The surface covered by the binder lies on the anti-sigma F factor antagonist from Eubacteriales and is formed mostly by helices and their adjoining loops. The binder is a nanobody, which meets it with three CDR loops and part of its framework.

Target sequence: MKIECKKINRTLLVKLYGEIDHHYTEDIRDKIDREFNKQGCNNIILDFEDVGFMDSSGIGMIIGRYKIAQEKGGKACAFGLKDNAKRIFDMSGLNKLIACFQTKEEAINSI

Starting nanobody sequence: EVQLVESGGGLVQTGGSLRLSCTASGSSISDLNIGWYRQVPGTQYELVAGILELDVKVYEDSVKGRFTISRDNAKNTLYLQMNSLKPEDTGMYYCAGILIGSTKVSWGQGTQVTVSS

Predicted structure:
Amino acid sequence: MKIECKKINRTLLVKLYGEIDHHYTEDIRDKIDREFNKQGCNNIILDFEDVGFMDSSGIGMIIGRYKIAQEKGGKACAFGLKDNAKRIFDMSGLNKLIACFQTKEEAINSI
Amino acid sequence: EVQLVESGGGLVQTGGSLRLSCTASGSSISDLNIGWYRQVPGTQYELVAGILELDVKVYEDSVKGRFTISRDNAKNTLYLQMNSLKPEDTGMYYCAGILIGSTKVSWGQGTQVTVSS
């Protein structure tokens, strides 16, 4: 499990790699939150293009990032969800809180 | 193994109210991302309302302001209060949940809601 963060204007782009499960979610949350505050961002985009698996612990990780963006008056969105990760995202109802796009360009343009 | 049992469906007139219950066993309801789904005419299930981690509640746009989701952890029960019911709310309502740290969705058997004109 690996994450990479980049700042685009006021938006933190977070790329996730591998499998998102309960073993890694605490470390993922801490790193994202530290970068978000350090970079002075308002918005978060989660890139799932290289995520091959996600269990329901990913729901909490995503909700937490939605809340920190909301606290700054910003938005959170995602792109690149596929297969089981997309199913978990949709079944949980996260798509009612966070827009999910197919491409990075679409996600950036929505913010 | 998580098991979910729904109750509270029935026939009601337009403008009426119903309260659905979903009792969980095999796990504490507080360990689930859990919600209510209804089968839309045609075959697709749609999320009506859910309670996710951190007590985040979500609602389908068409039910906002009319339906309220809640849970009682002591009774291990999820509720859906449905007010101002409309004929288009007619359908089979299912409780479904995912245990935190799992990919398996547990479904109840459903309870019928019928709203007459």

Residues are numbered sequentially along each chain, not by an antibody scheme. All structures are predicted, and each effect on binding is a computational judgment of the modelled interface rather than a measurement. Every step mutates the nanobody and is compared with the parent sequence, the best design up to that point.

The first step changes Thr103 to Val in CDR3, where the threonine rests against the target's Phe53 and Asp55. The mutation is predicted to be neutral and is not kept. Valine has nearly the same shape and touches the same residues, suggesting that the hydroxyl contributes little.

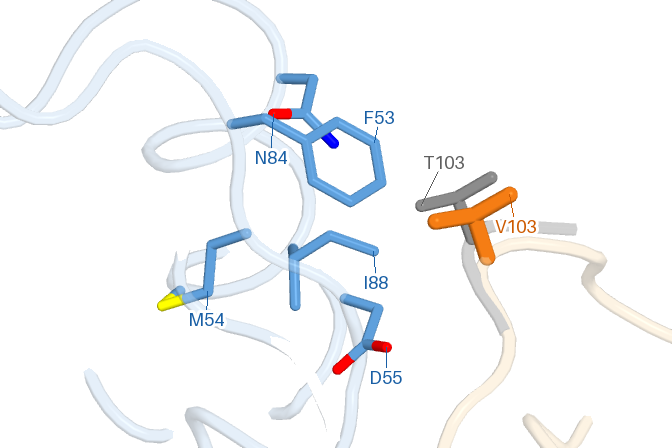
Thr103 to Val near the target's Phe53 and Asp55, with the old side chain in gray, the new one in orange and target residues in blue. Only one of the repeated predictions is pictured each time, with dashes for its possible hydrogen bonds; some don't hold up in repeat predictions, and the text doesn't count them.

The second step combines Leu54 to Asp in CDR2 with Ile100 to Val and Gly101 to Pro in CDR3. Leu54 lies against the target's Ile63, Ile100 grazes its Ser56, and the Gly101 backbone hydrogen-bonds to that serine. Computed binding goes down sharply, and the variant cannot be placed reliably on the target. Aspartate brings charge to a hydrophobic contact, while proline restricts the backbone and lacks an amide hydrogen, so either could be responsible.

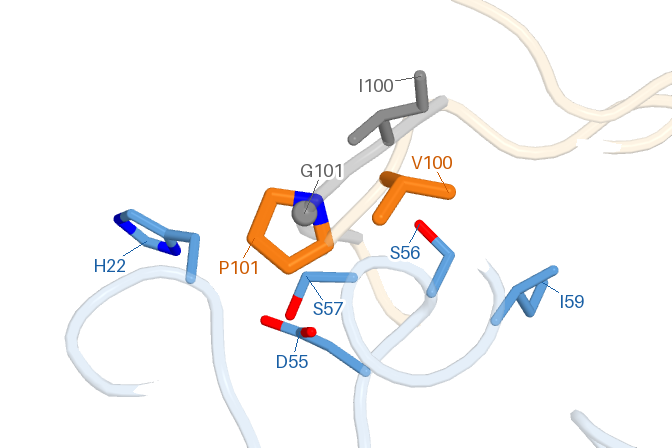
Gly101 to Pro and Ile100 to Val near the target's Asp55, Ser56 and Ser57, with the variant laid onto the parent's pose.

In CDR1, Asn33 contacts the target's Ile59. Changing Asn33 to Ser is predicted to weaken binding. Serine only brushes the target's Ile59 and Ser92, and the binder's Val56 loses contact with target Ile63. The shorter side chain probably fills this space less well.

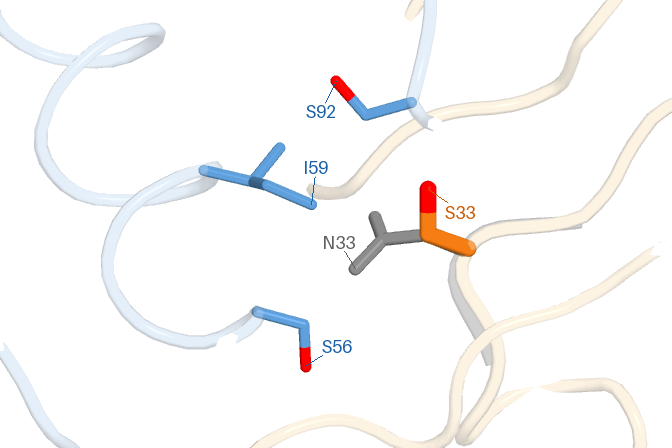
Asn33 to Ser beside the target's Ser56, Ile59 and Ser92.

The next step makes Asn33 to Ala, Leu52 to Val and Glu53 to Leu. Asn33 touches the target's Ile59; in CDR2, Leu52 sits among the target's Ile59, Ile63, Ser92 and Leu94, and Glu53 hydrogen-bonds to the backbone of its Gly60. The calculation strongly disfavors the combination and finds no dependable binding mode. Two side chains shrink and a third loses its polar group, all plausible costs that cannot be separated here.

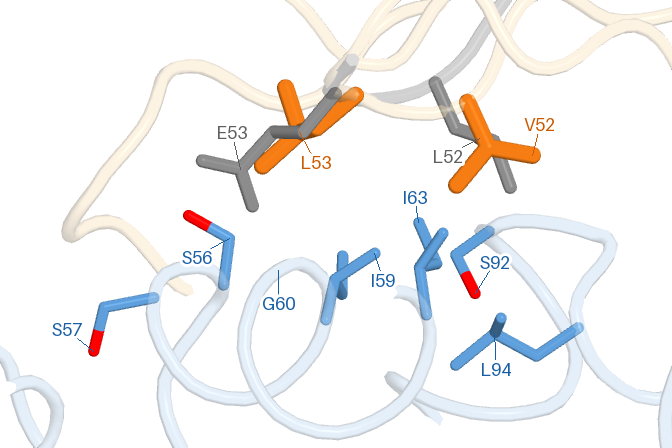
Leu52 to Val and Glu53 to Leu near the target's Ile59, Gly60, Ile63, Ser92 and Leu94.

Ile100 to Leu alters a CDR3 residue that just reaches the target's Ser56. Computed binding is essentially unchanged, and the parent stays. Leucine makes the same marginal contact, so the branching of this side chain seems to matter little.

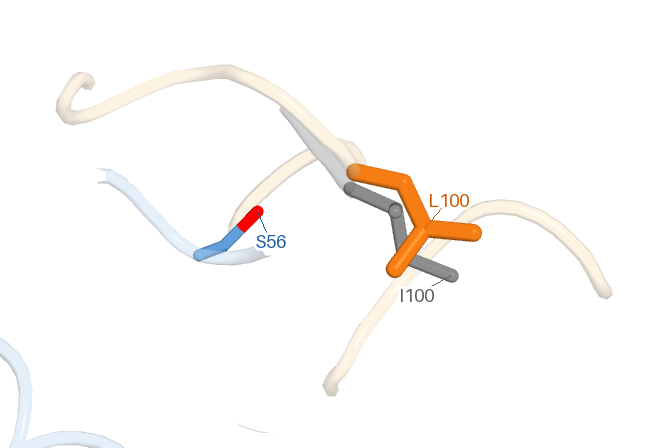
Ile100 to Leu beside the target's Ser56.

Glu53 to Lys reverses the charge of the residue that lies against the target's Gly60 and bonds to its backbone. This is predicted to be highly deleterious. Lysine still touches the glycine but forms no hydrogen bond there, perhaps because its long, positively charged side chain fits poorly so close to the helix.

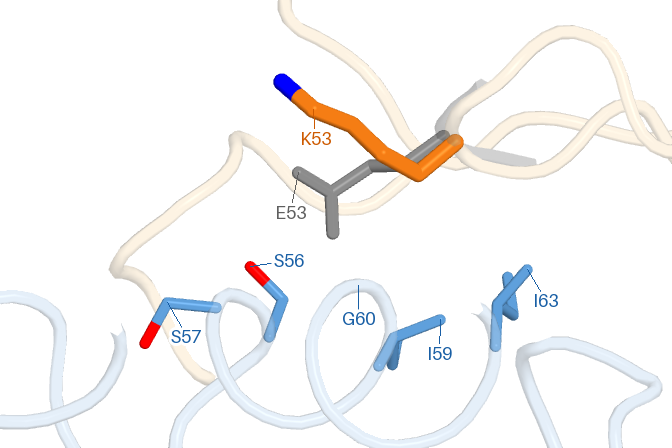
Glu53 to Lys near the target's Ser56, Ile59 and Gly60.

At the same contact with the target's Gly60, the following step changes Glu53 to Gln. The mutation is predicted to strengthen binding, and Gln53 enters the parent sequence. Glutamine keeps the Gly60 hydrogen bond and adds one to the backbone of target Ser56. Its amide has the reach of glutamate, carries no charge and can donate to backbone carbonyls, which likely suits this site.

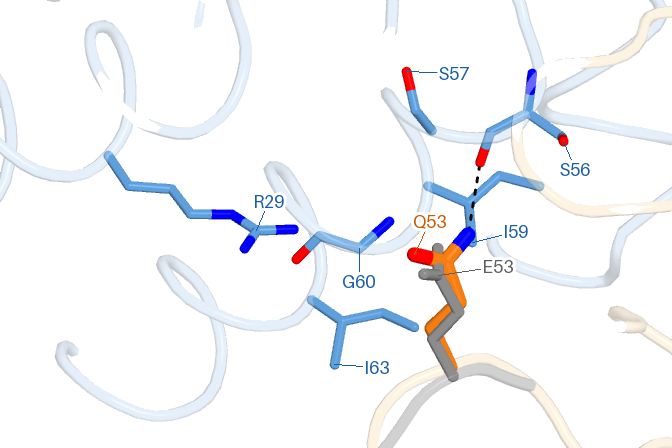
Glu53 to Gln near the target's Ser56, Ile59 and Gly60.

Leu52 to Ala, Gly101 to Asn and Thr103 to Leu come next. In the parent, Leu52 contacts the target's Ile63, Ser92 and Leu94, the Gly101 backbone bonds to its Ser56, and Thr103 meets its Phe53, Asp55 and Ile88. Computed binding falls steeply, leaving the position of the nanobody uncertain. Alanine may leave a hydrophobic gap, or the larger CDR3 residues may crowd the loop.

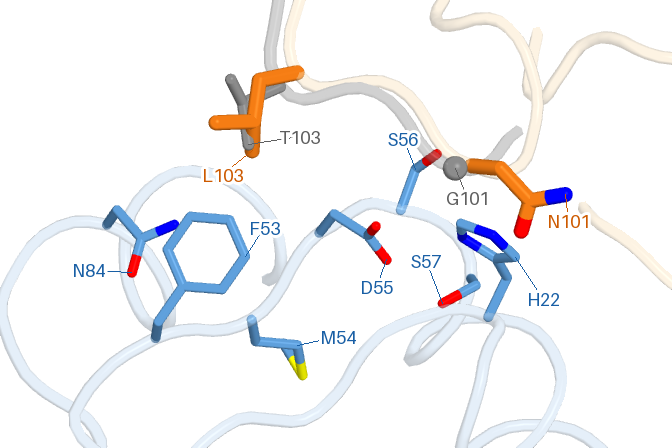
Thr103 to Leu and Gly101 to Asn near the target's Phe53, Asp55 and Ser56.

Another step pairs Asn33 to Pro, at the contact with target Ile59, with Ser102 to Ala, at a CDR3 residue hydrogen-bonded to target Ser56. The pair is disfavored by the calculation. Pro33 touches both target residues, and the binder's Ile100 gains a backbone bond to Ser56, but Ala102 keeps only its backbone-to-backbone bond. Gln53 also loses its bond to target Gly60, and Thr103 leaves target Ile88. The cost may lie in these small rearrangements.

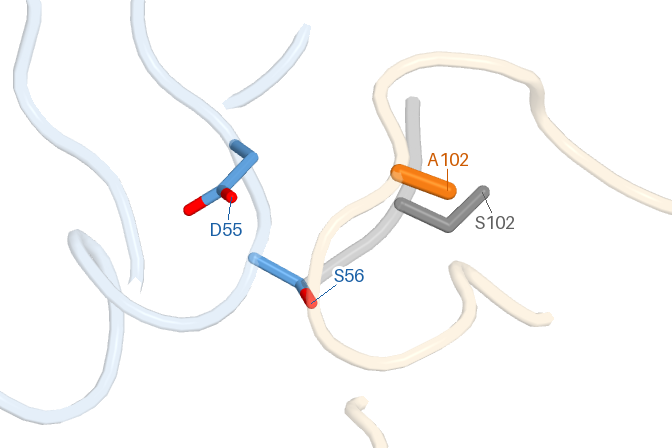
Ser102 to Ala beside the target's Asp55 and Ser56.

Val58 to Ile is then tried with Ser102 to His. Val58, in CDR2, lies against the target's Lys96 and Leu97, while Ser102 bonds to its Ser56 through the backbone. Computed binding goes up, and both mutations are carried forward. Ile58 additionally reaches target Gly93, and His102 preserves the bonds to Ser56, although Gln53 gives up its own bond to that serine. Fuller packing by isoleucine is a possible explanation, but neither mutation is tested alone.

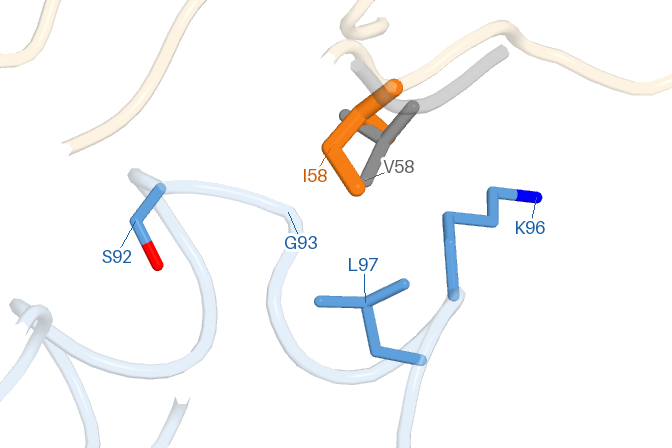
Val58 to Ile near the target's Gly93, Lys96 and Leu97.

The next pair is Leu54 to Ile and Thr103 to Trp. Leu54 touches the target's Ile63 and Lys67, and Thr103 its Phe53, Asp55 and Ile88. Together they are predicted to weaken binding greatly. Ile54 keeps its partners, whereas Trp103 trades Ile88 for a backbone hydrogen bond to target Arg87. The binder's Leu52, Val56 and Ile100 lose the target's Leu94, Leu97 and Ser57, respectively, so the bulky indole may be displacing the nanobody.

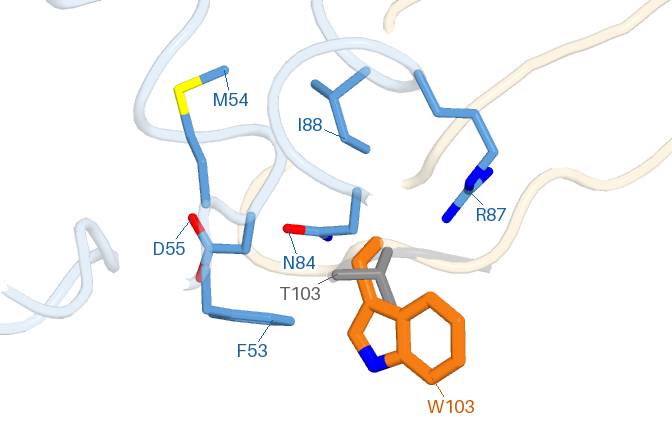
Thr103 to Trp near the target's Phe53, Asp55, Arg87 and Ile88.

Asn33 to His, Ile98 to Leu and Gly101 to Tyr follow. Asn33 contacts the target's Ile59, and the two CDR3 residues meet its Ser56, Ile98 by packing and Gly101 through the backbone. The predicted effect is severely deleterious. His33 adds a hydrogen bond to the target's Ser56 backbone, Leu98 reaches its Ile88, and Tyr101 its His22 and Ser57. However, CDR2 loses contacts with target Ile59, Ile63 and Leu97, suggesting that the local gains come at the expense of the overall fit.

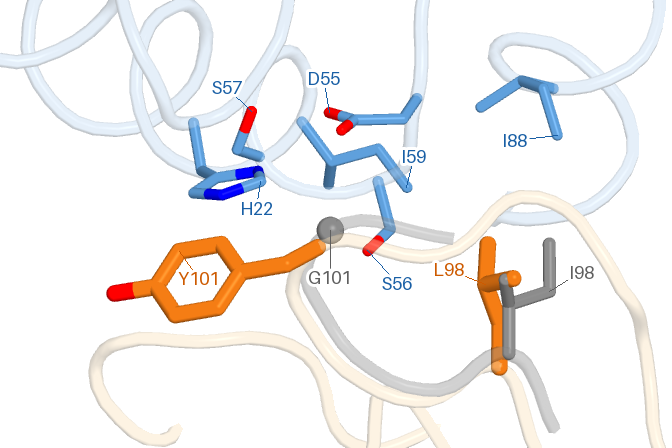
Gly101 to Tyr and Ile98 to Leu near the target's His22, Ser56, Ser57 and Ile88.

The following step joins Leu32 to Met in CDR1, Lys57 to Ile in CDR2 and Val105 to Phe in CDR3. Only Val105 has a steady target contact, with Met91. The combination is predicted to be beneficial and becomes the parent sequence. Phe105 spans the target's Ile88 and Met91, while Met32 and Ile57 still make no lasting contact. Gln53 gains target Ile59, Leu52 loses Ile59 and Leu94, and framework Tyr37 no longer packs against Met91. An aromatic ring covering a hydrophobic patch is the likeliest reason, though the other mutations could act indirectly.

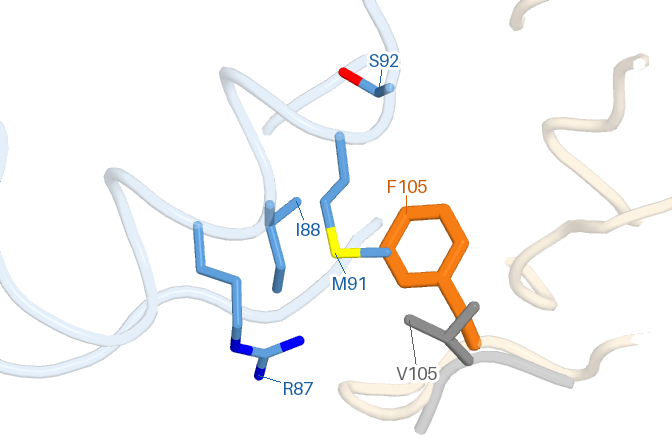
Val105 to Phe near the target's Ile88 and Met91.

Asn33 to Tyr, Val56 to Pro and Ile100 to Tyr replace residues touching the target's Ile59, Leu97 and Ser57, respectively. Computed binding goes down. Tyr33 adds a hydrogen bond to the target's Ser92 backbone, Pro56 reaches its Ile63, and Tyr100 its His22. Despite these and other gains, Gln53 loses its hold on target Ile59 and Gly60, hydrogen bond included, which may outweigh them.

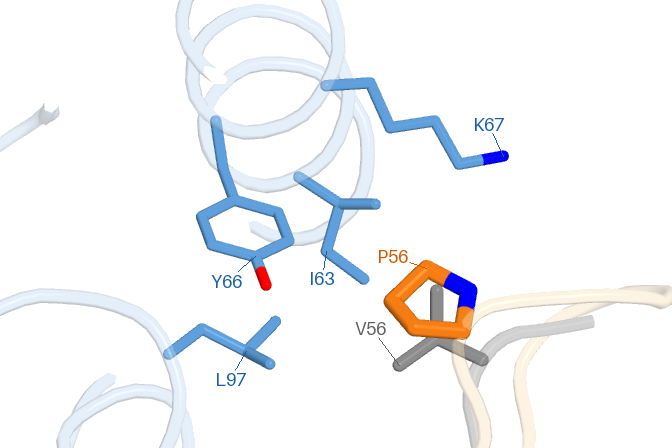
Val56 to Pro near the target's Ile63, Lys67 and Leu97.

Next come Asn33 to Leu, Ile58 to Val and Gly101 to His, at residues that contact the target's Ile59, Gly93 and Ser56, respectively. The calculation disfavors this set heavily. Leu33 retains its contact, Val58 adds target Lys96 and Leu97, and His101 keeps the backbone bond while reaching target His22. Leu52 regains target Leu94 and Ile100 loses target Ser57. These contacts do not explain so large a drop, although every variant replacing Gly101 fares badly, hinting that the loop needs glycine's small size or flexibility.

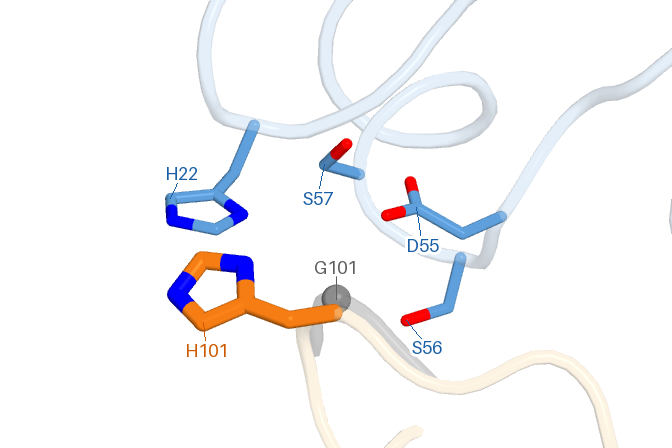
Gly101 to His near the target's His22, Ser56 and Ser57.

A further step makes Asn33 to Glu, Leu99 to Ser and Phe105 to Tyr. Asn33 touches the target's Ile59, the Leu99 backbone in CDR3 bonds to its Ser56, and Phe105 covers its Ile88 and Met91. The predicted effect is neutral, so the parent is retained. Glu33 and Ser99 preserve the old contacts, the latter presumably because a backbone bond needs no particular side chain. Tyr105 loses Ile88, perhaps offset by small gains at the binder's Tyr37, Gln53 and Ile58.

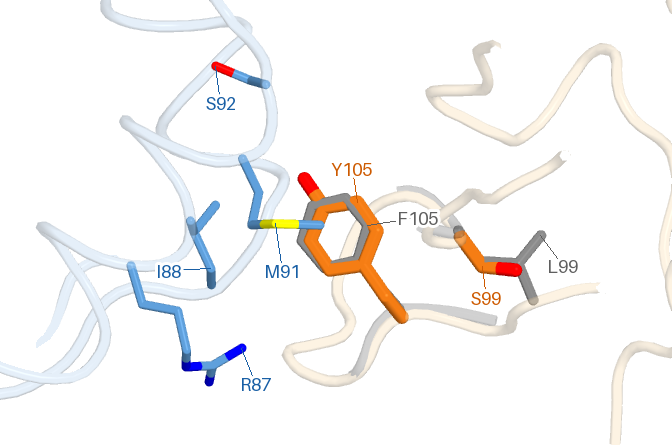
Phe105 to Tyr and Leu99 to Ser near the target's Ile88, Met91 and Ser92.

The best design overall carries Leu32 to Met, Glu53 to Gln, Lys57 to Ile, Val58 to Ile, Ser102 to His and Val105 to Phe. Its interface is modelled with confidence, and its predicted binding is far stronger than that of the starting nanobody.

Final nanobody sequence: EVQLVESGGGLVQTGGSLRLSCTASGSSISDMNIGWYRQVPGTQYELVAGILQLDVIIYEDSVKGRFTISRDNAKNTLYLQMNSLKPEDTGMYYCAGILIGHTKFSWGQGTQVTVSS

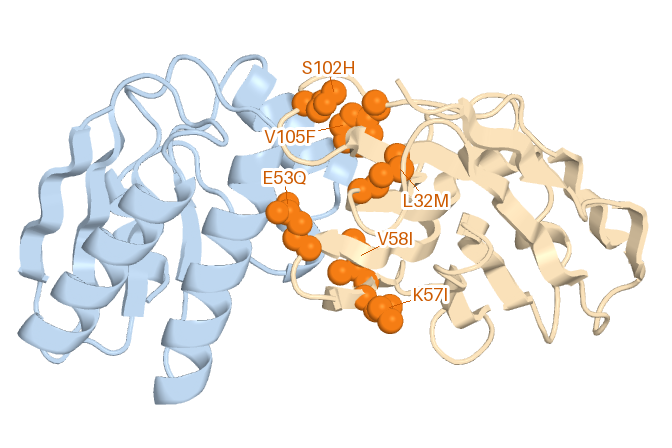
The final complex, with the target in pale blue, the binder in pale orange and side chains that differ from the start as orange spheres.

On this target, the predictions favor a CDR3 whose backbone hydrogen-bonds to target Ser56 from positions 99, 101 and 102, with glycine at 101 and a compact threonine or valine at 103. They favor hydrophobic cover of the target's Ile88 and Met91, which the binder supplies with Phe105 and framework Trp107, while Tyr37 bonds to the Met91 backbone. In CDR2, the best-isolated preference is for a neutral amide at 53 against target Gly60, flanked by aliphatic residues at 52, 54, 56 and 58 facing the target's Ile63, Gly93 and Leu97. Position 33 appears to need enough length to reach target Ile59, as asparagine does.

The calculation argues against lysine at 53 and serine at 33. Less certainly, since these occur only in combinations, it argues against shrinking Leu52, charging position 54, replacing Gly101 or enlarging position 103. New contacts tend not to improve predicted binding when they come at the cost of the CDR2 fit.